Student: The target is the co-chaperonin GroES from Planctomycetota: MATATKKKKAKSGTKLQPLGDRVVLQREESEDKTAGGILLPDAAQDKPARGTIVSVGDGRLLEDGTRSELQVKTGDHVIFSSYAGETFTVNDDELLLMREDDILAVIED

The starting nanobody, numbered sequentially, is: QLQLVESGGGLVQAGGSMRLSCAASRNVYLFSIGWHRQAPGKQRELVAKIFISGIKYADSVKGRFTISRDNTKNTVYLQMNSLKVEDTAVYYCAAFDYGDLAEYWGQGTQVTVSS

Structure prediction before any mutation:
Amino acid sequence: MATATKKKKAKSGTKLQPLGDRVVLQREESEDKTAGGILLPDAAQDKPARGTIVSVGDGRLLEDGTRSELQVKTGDHVIFSSYAGETFTVNDDELLLMREDDILAVIED
Amino acid sequence: QLQLVESGGGLVQAGGSMRLSCAASRNVYLFSIGWHRQAPGKQRELVAKIFISGIKYADSVKGRFTISRDNTKNTVYLQMNSLKVEDTAVYYCAAFDYGDLAEYWGQGTQVTVSS
């Protein structure tokens, strides 16, 4: 039996649009867990973190009025400095906001 | 546009198990997607959701319900174990897309737990 799905416009006040060269991403679970779920010692926490880009800014505004494009895009899997960014919660989703410079690499597959 | 279709609901005895499915019309990996429920005369409440690698559960279902996702089938599942009469409700699949800031809801599937 088919069910109808309704689309709604986004609610104002819950929208978060990164400014300039900022990005929003979600940190993936730490790679410091074993297959059995046992957490590794703190020394393993020095590894760069992984995450997925959720939203990107419009780019830094340049003096000629154009915008510098970001090197990452929504959906990219990235490696970033494990201590970078500011954590915040929107719609019960925990997210990170950081500058593109804090992103170290894009994981391509 | 995203379409969500729930299935798997029905009648089950207390203590039993049931698995709900939510089939999406496209890939939903970057959506905040999950399940809400509404019992008669009550407010709709979050049951469980998954967003990329993050998972959250309502306290009332922790340890009994498990949400999972199969991205190859564009499907989100809710495994419900140790069901209680209090779990009786209409269960809705819902998704939120941060990219276009849109909310999507299925029509719902009835789950009835009898004693």
């Amino acid at each position: 039996m088919a069910t109808a799905t309704k689309k709604k416009k986004a609610k104002s006040g819950t929208k978060l649009q990164p400014l300039g060269d900022r990005v929003v991403l979600q940190r993936e679970e730490s790679e410091d867990k074993t297959a059995g779920g046992i957490l590794l010692p703190d020394a393993a926490q020095d590894k760069p973190a992984r995450g997925t880009i959720v939203s990107v800014g419009d780019g830094r505004l340049l003096e000629d009025g154009t915008r510098s494009e970001l090197q990452v895009k929504t959906g990219d899997h990235v490696i970033f400095s494990s201590y970078a960014g500011e954590t915040f919660t929107v719609n019960d989703d925990e997210l990170l906001l950081m500058r593109e410079d804090d992103i170290l690499a894009v994981i391509e597959d | 546009q995203l379409q969500l279709v729930e299935s798997g609901g029905g009648l089950v005895q207390a203590g039993g198990s049931m698995r709900l499915s939510c089939a999406a019309s496209r890939n939903v990996y970057l959506f905040s997607i999950g399940w809400h429920r509404q019992a008669p005369g009550k407010q709709r409440e979050l049951v469980a959701k998954i967003f990329i690698s993050g998972i959250k559960y309502a306290d009332s279902v922790k340890g009994r319900f498990t949400i999972s996702r199969d991205n190859t089938k564009n499907t989100v599942y809710l495994q419900m174990n140790s069901l209680k009469v209090e779990d009786t409700a209409v269960y809705y699949c819902a998704a939120f897309d941060y990219g276009d800031l849109a909310e999507y809801w299925g029509q719902g599937t009835q789950v009835t737990v009898s004693s």

Tutor: Every structure and binding outcome here comes from prediction rather than measurement.

Student: If G54R/A102Q were adopted, would it be worth keeping for binding?

Tutor: Yes, predicted binding improves, and this becomes the working design. The starting nanobody has no reliable placement on the target, but this variant does. In CDR2, Arg54 lies against target Gln26 and hydrogen-bonds to the backbone of target Arg27. In CDR3, Gln102 only grazes target Ser12. The arginine looks more involved, but the swaps arrive together, so neither earns the credit alone.

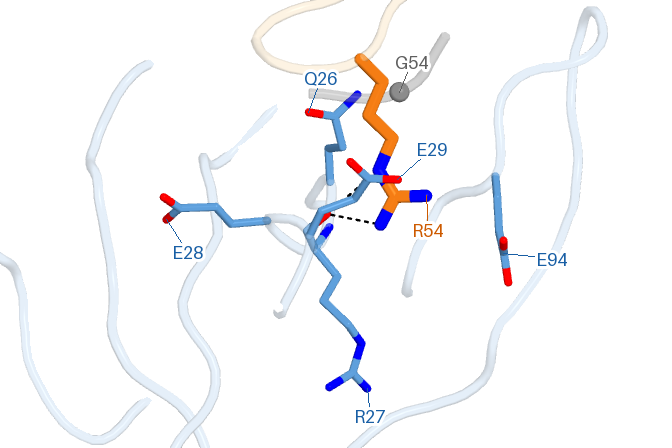
G54R near target Gln26, Arg27 and Glu29, with the old side chain gray, the new one orange and target residues blue. In every panel, a dashed line is a polar contact in that particular model; only those that persist from model to model count as bonds in the text.

Student: With F51Y, is binding tightened or loosened?

Tutor: Greatly loosened, by the look of the prediction. Phe51 in CDR2 rests against target Val54, Asp93 and Leu95, while its backbone bonds to target Gln26. With tyrosine, no convincing complex forms. The added hydroxyl may fit poorly in this partly hydrophobic spot.

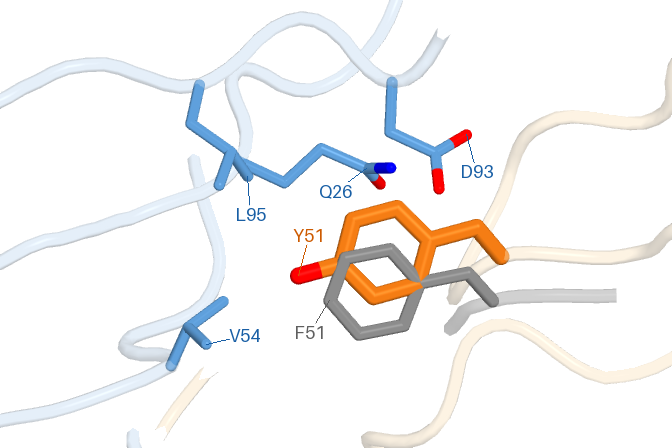
F51Y beside target Gln26, Val54, Asp93 and Leu95.

Student: Does I52N weaken the interaction?

Tutor: Yes, the modelled interaction weakens sharply. Ile52 in CDR2 sits against target Gln26 and Thr52, whereas asparagine leaves the binder without a dependable position. A polar amide probably cannot replace that branched hydrocarbon surface.

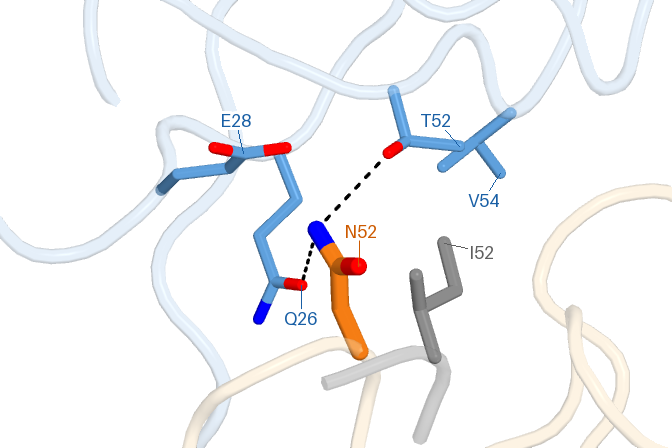
I52N beside target Gln26, Glu28, Thr52 and Val54.

Student: Quick check on L30I: gain, loss, or wash?

Tutor: A predicted wash, so Leu30 stays. This CDR1 leucine touches target Thr74 and Gly75, and isoleucine keeps only the Thr74 contact. Binder Lys49 also loses its hydrogen bond to the backbone of target Asp92, at no evident cost. A similar aliphatic side chain seems adequate here.

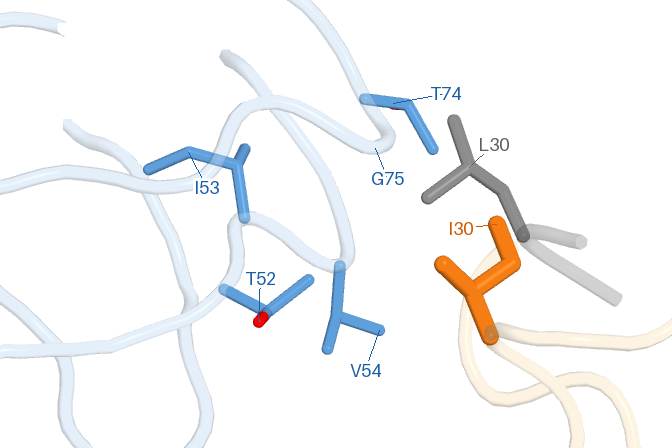
L30I near target Thr74 and Gly75.

Student: How would I52S change the interaction?

Tutor: It is expected to weaken it. Serine hydrogen-bonds to target Thr52, replacing isoleucine's packing against that residue and Gln26. The binder shifts, gaining contacts with target Leu16, Glu28 and Glu29, but its Phe51 loses hold of target Gln26 and Asp93. As with asparagine, a polar group seems a poor trade for nonpolar bulk.

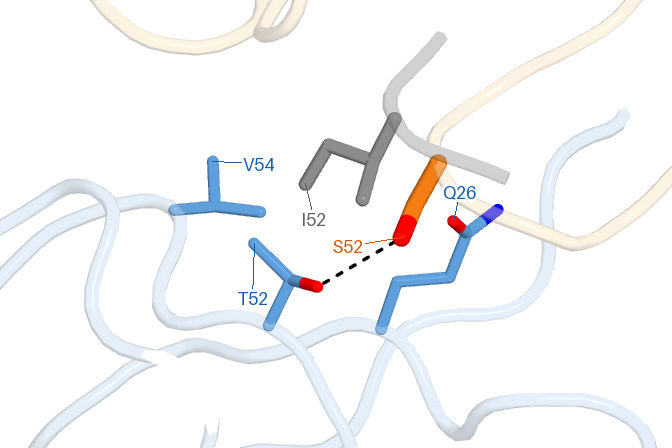
I52S beside target Gln26, Thr52 and Val54.

Student: Would L101H be worth keeping?

Tutor: Yes, computed binding improves, and the swap joins the working design. Leu101 in CDR3 lies along the target loop at Thr14, Lys15 and Leu16. Histidine still leans on Lys15 and adds a hydrogen bond to the Leu16 backbone, which leucine's side chain cannot make. That may explain the gain, although other contacts rearrange too, with binder Lys56 now meeting target Asp92.

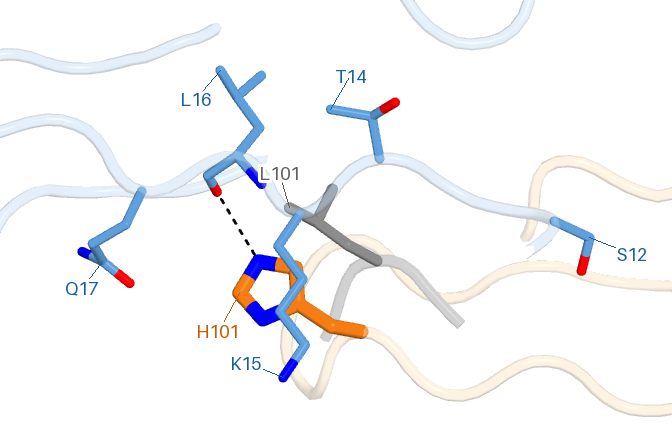
L101H beside target Thr14, Lys15 and Leu16.

Student: Does L30H tighten binding or loosen it?

Tutor: It loosens it considerably in the prediction. Histidine keeps leucine's contact with target Gly75 and adds Thr74, while binder Lys49 lets go of target Asp92. The contacts don't readily explain so large a drop, since L30I also loses the Lys49 hydrogen bond and does no harm.

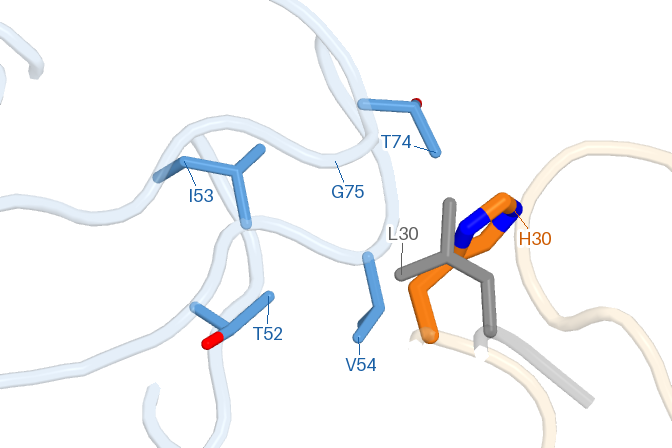
L30H near target Val54, Thr74 and Gly75.

Student: Does F31D weaken the interaction?

Tutor: No, the predicted interaction tightens, and Asp31 enters the working design. Neither residue at this CDR1 position contacts the target consistently, though binder Phe96 regains a contact with target Asn91 that disappears with L101H. Aspartate may suit a solvent-facing position better, but the contacts offer no direct explanation.

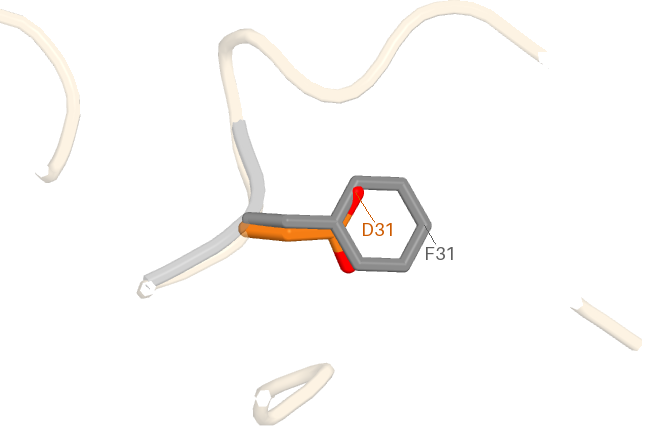
F31D, with no target residue close enough to be drawn.

Student: What about S32N/K49Y: gain, loss, or wash?

Tutor: A large predicted loss. Ser32 in CDR1 hydrogen-bonds to target Asp93. Lys49 in CDR2 forms a salt bridge with that aspartate and bonds to the backbone of target Asn91 and Asp92. The variant has no credible docking arrangement. Removing a positive charge from beside this acidic loop is a plausible cause, but either swap could be responsible.

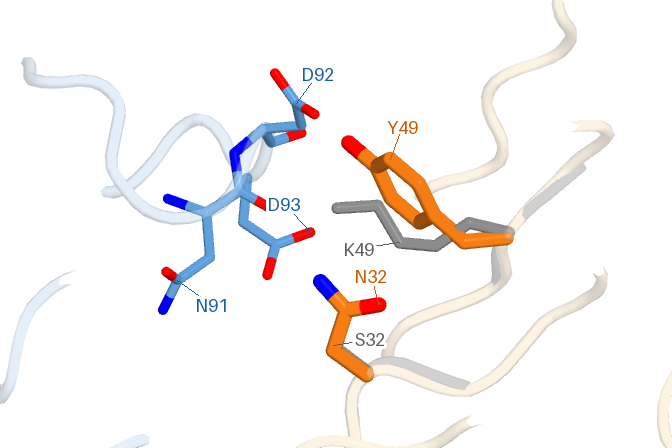
S32N/K49Y laid onto the earlier design's pose, near target Asn91, Asp92 and Asp93.

Student: How would F51N change the interaction?

Tutor: It would weaken it, according to the prediction. Asparagine hydrogen-bonds to target Gln26 but gives up the ring's contacts with target Val54 and Asp93. The binder moves, its backbone bonds to Gln26 reshuffle, and its Lys49 parts from target Asp92. The new polar contacts apparently fail to repay the lost packing.

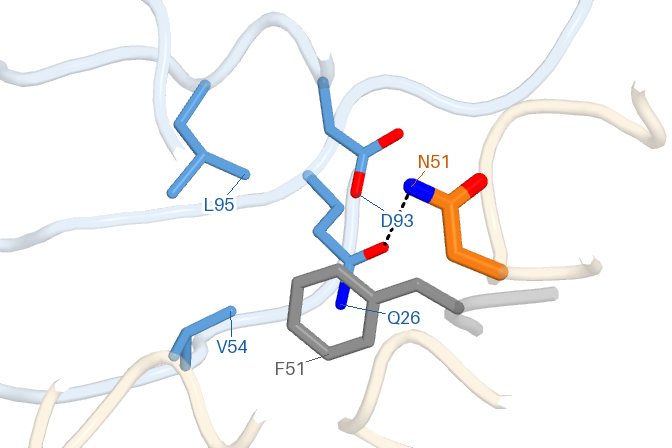
F51N beside target Gln26, Val54 and Asp93.

Student: If Q102N were adopted, would it be worth keeping?

Tutor: Not especially; predicted binding barely changes, so Gln102 stays. In the working design it has no consistent partner, and asparagine merely brushes target Lys11. Binder His101 gains some packing against target Leu16, but shortening this peripheral amide seems to matter little.

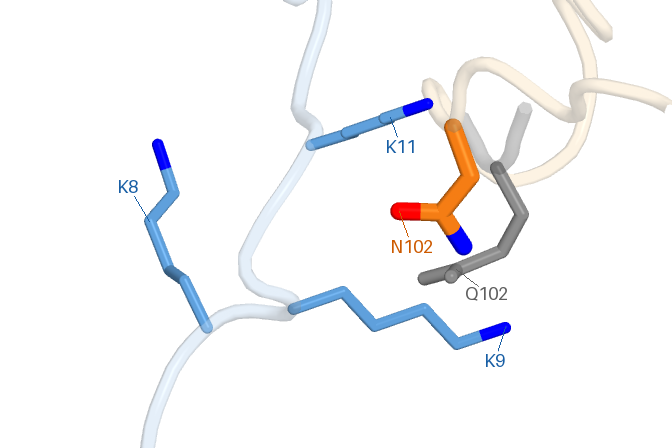
Q102N near target Lys8, Lys9 and Lys11.

Student: With F51A, is binding tightened or loosened?

Tutor: Much loosened, as modelled. Alanine keeps the backbone bond to target Gln26 and still touches Asp93, but no longer reaches target Val54. The binder shifts, and its Lys49 and Tyr98 lose hydrogen bonds to the target backbone. Together with tyrosine and asparagine, this suggests that the site needs both phenylalanine's bulk and its nonpolar tip.

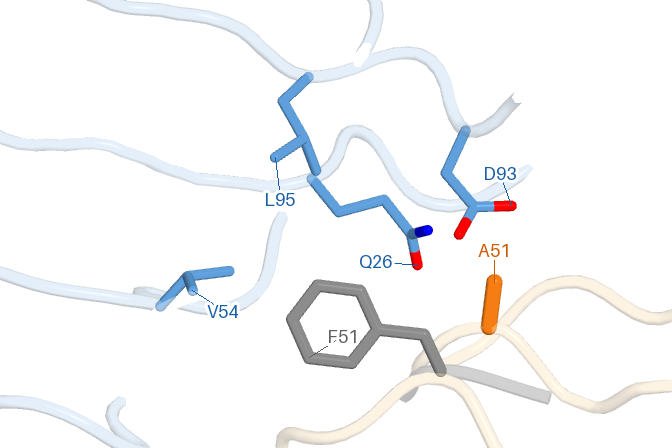
F51A beside target Gln26, Val54, Asp93 and Leu95.

Student: Does L30D/Y98L weaken the interaction?

Tutor: Yes, severely in the prediction, which finds no trustworthy binding mode. In the working design, Leu30 touches target Gly75. Tyr98 in CDR3 nestles among target Leu16, Val54, Val90 and Leu95, hydrogen-bonding to target Asp93 and the Val90 backbone. Leucine lacks that ring and hydroxyl, while aspartate puts a charge at a packing position. Either could hurt, and this variant cannot separate them.

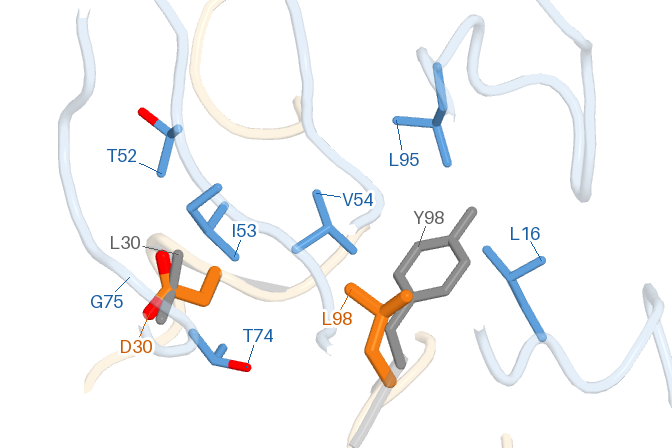
L30D/Y98L laid onto the earlier design's pose, near target Leu16, Val54, Gly75 and Leu95.

Student: Quick check on Y98R: gain, loss, or wash?

Tutor: A heavy computed loss. Tyrosine's packing and hydrogen bonds give way to a glancing contact with target Val54, and binder His101 loses its bond to target Leu16. A flexible, charged side chain is probably ill suited to this largely hydrophobic patch, even with target Asp93 nearby.

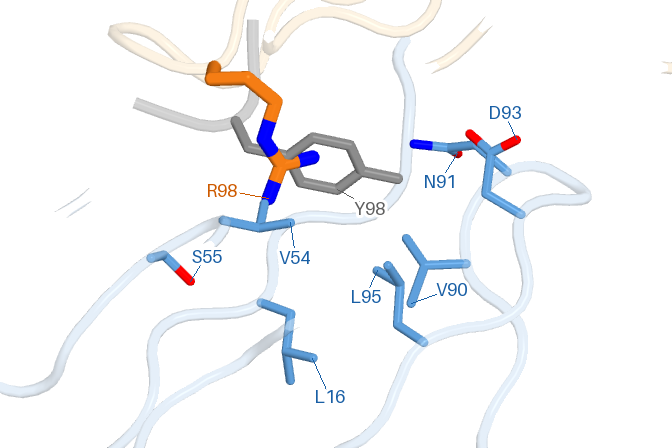
Y98R among target Leu16, Val54, Val90, Asp93 and Leu95.

Student: How would R54K change the interaction?

Tutor: It likely wouldn't change predicted binding, so the working design keeps Arg54. Lysine still lies against target Gln26 and bonds to the backbone of target Arg27. The backbone bond to Gln26 and the contact with target Glu29 disappear, yet either long, basic side chain seems to serve.

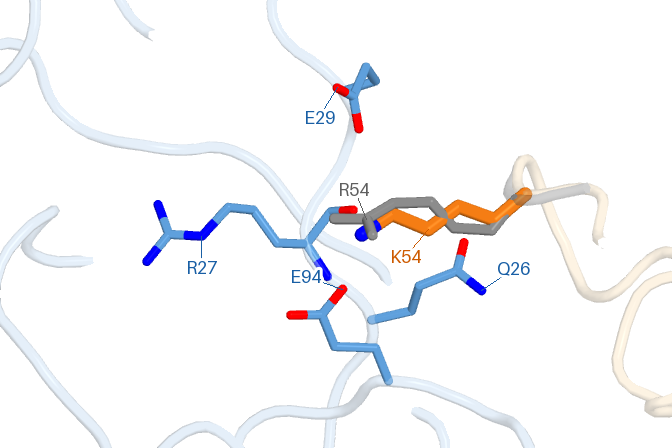
R54K beside target Gln26, Arg27 and Glu29.

Student: Would Y98E/E103Y be worth keeping?

Tutor: No, predicted binding declines steeply. Binder Glu98 loses tyrosine's contacts and brings a negative charge close to target Asp93. Further along CDR3, Glu103 only skims target Lys9 through Ser12, whereas Tyr103 touches and hydrogen-bonds to target Asn91. Lost packing and repulsion at position 98 would fit the result, though neither swap is tested alone.

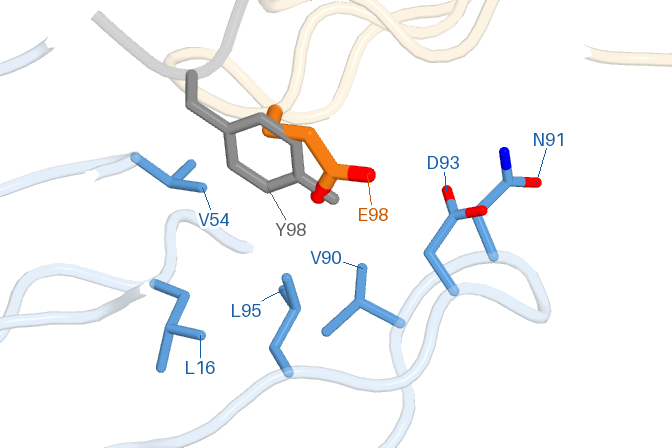
Y98E among target Leu16, Val54, Val90, Asp93 and Leu95.

Student: Which design comes out best overall?

Tutor: The one carrying F31D/G54R/L101H/A102Q. It is predicted to bind far better than the start, with moderate confidence in its interface. Its sequence is: QLQLVESGGGLVQAGGSMRLSCAASRNVYLDSIGWHRQAPGKQRELVAKIFISRIKYADSVKGRFTISRDNTKNTVYLQMNSLKVEDTAVYYCAAFDYGDHQEYWGQGTQVTVSS

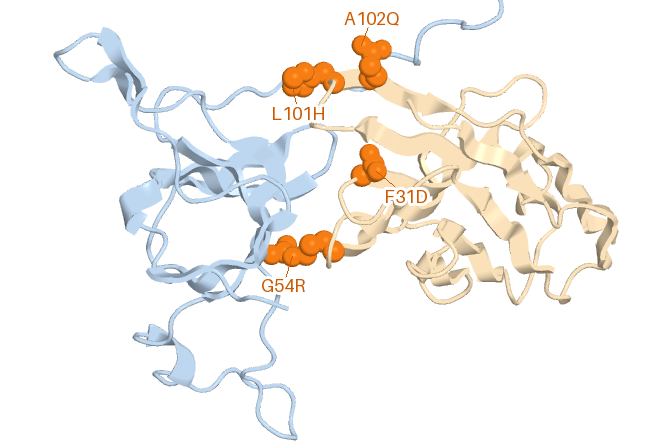
The whole final complex, with the target pale blue, the binder pale orange and side chains that differ from the start as orange spheres.

Student: What does this target want from a binder?

Tutor: The predictions favor an aromatic core, with binder Phe51 against target Val54 and Asp93, and Tyr98 covering the hydrophobic patch of target Leu16, Val54, Val90 and Leu95 while making hydrogen bonds. Beside these, they favor nonpolar Ile52 and either leucine or isoleucine at binder position 30.

Around that core, the modelled contacts are largely polar. Binder Ser32, Lys49 and Lys56 meet the target's acidic Asp92 and Asp93, though none is tested alone. Arginine or lysine at binder position 54 reaches the backbone of target Arg27, and His101 reaches that of target Leu16. Binder Asp31 is favored without steady contact, and position 102 accepts either amide.

The predictions argue against shrinking binder Phe51 or adding a hydroxyl to it, making position 52 polar, placing histidine at 30, putting a charge at 98, or replacing Ser32 and Lys49 together.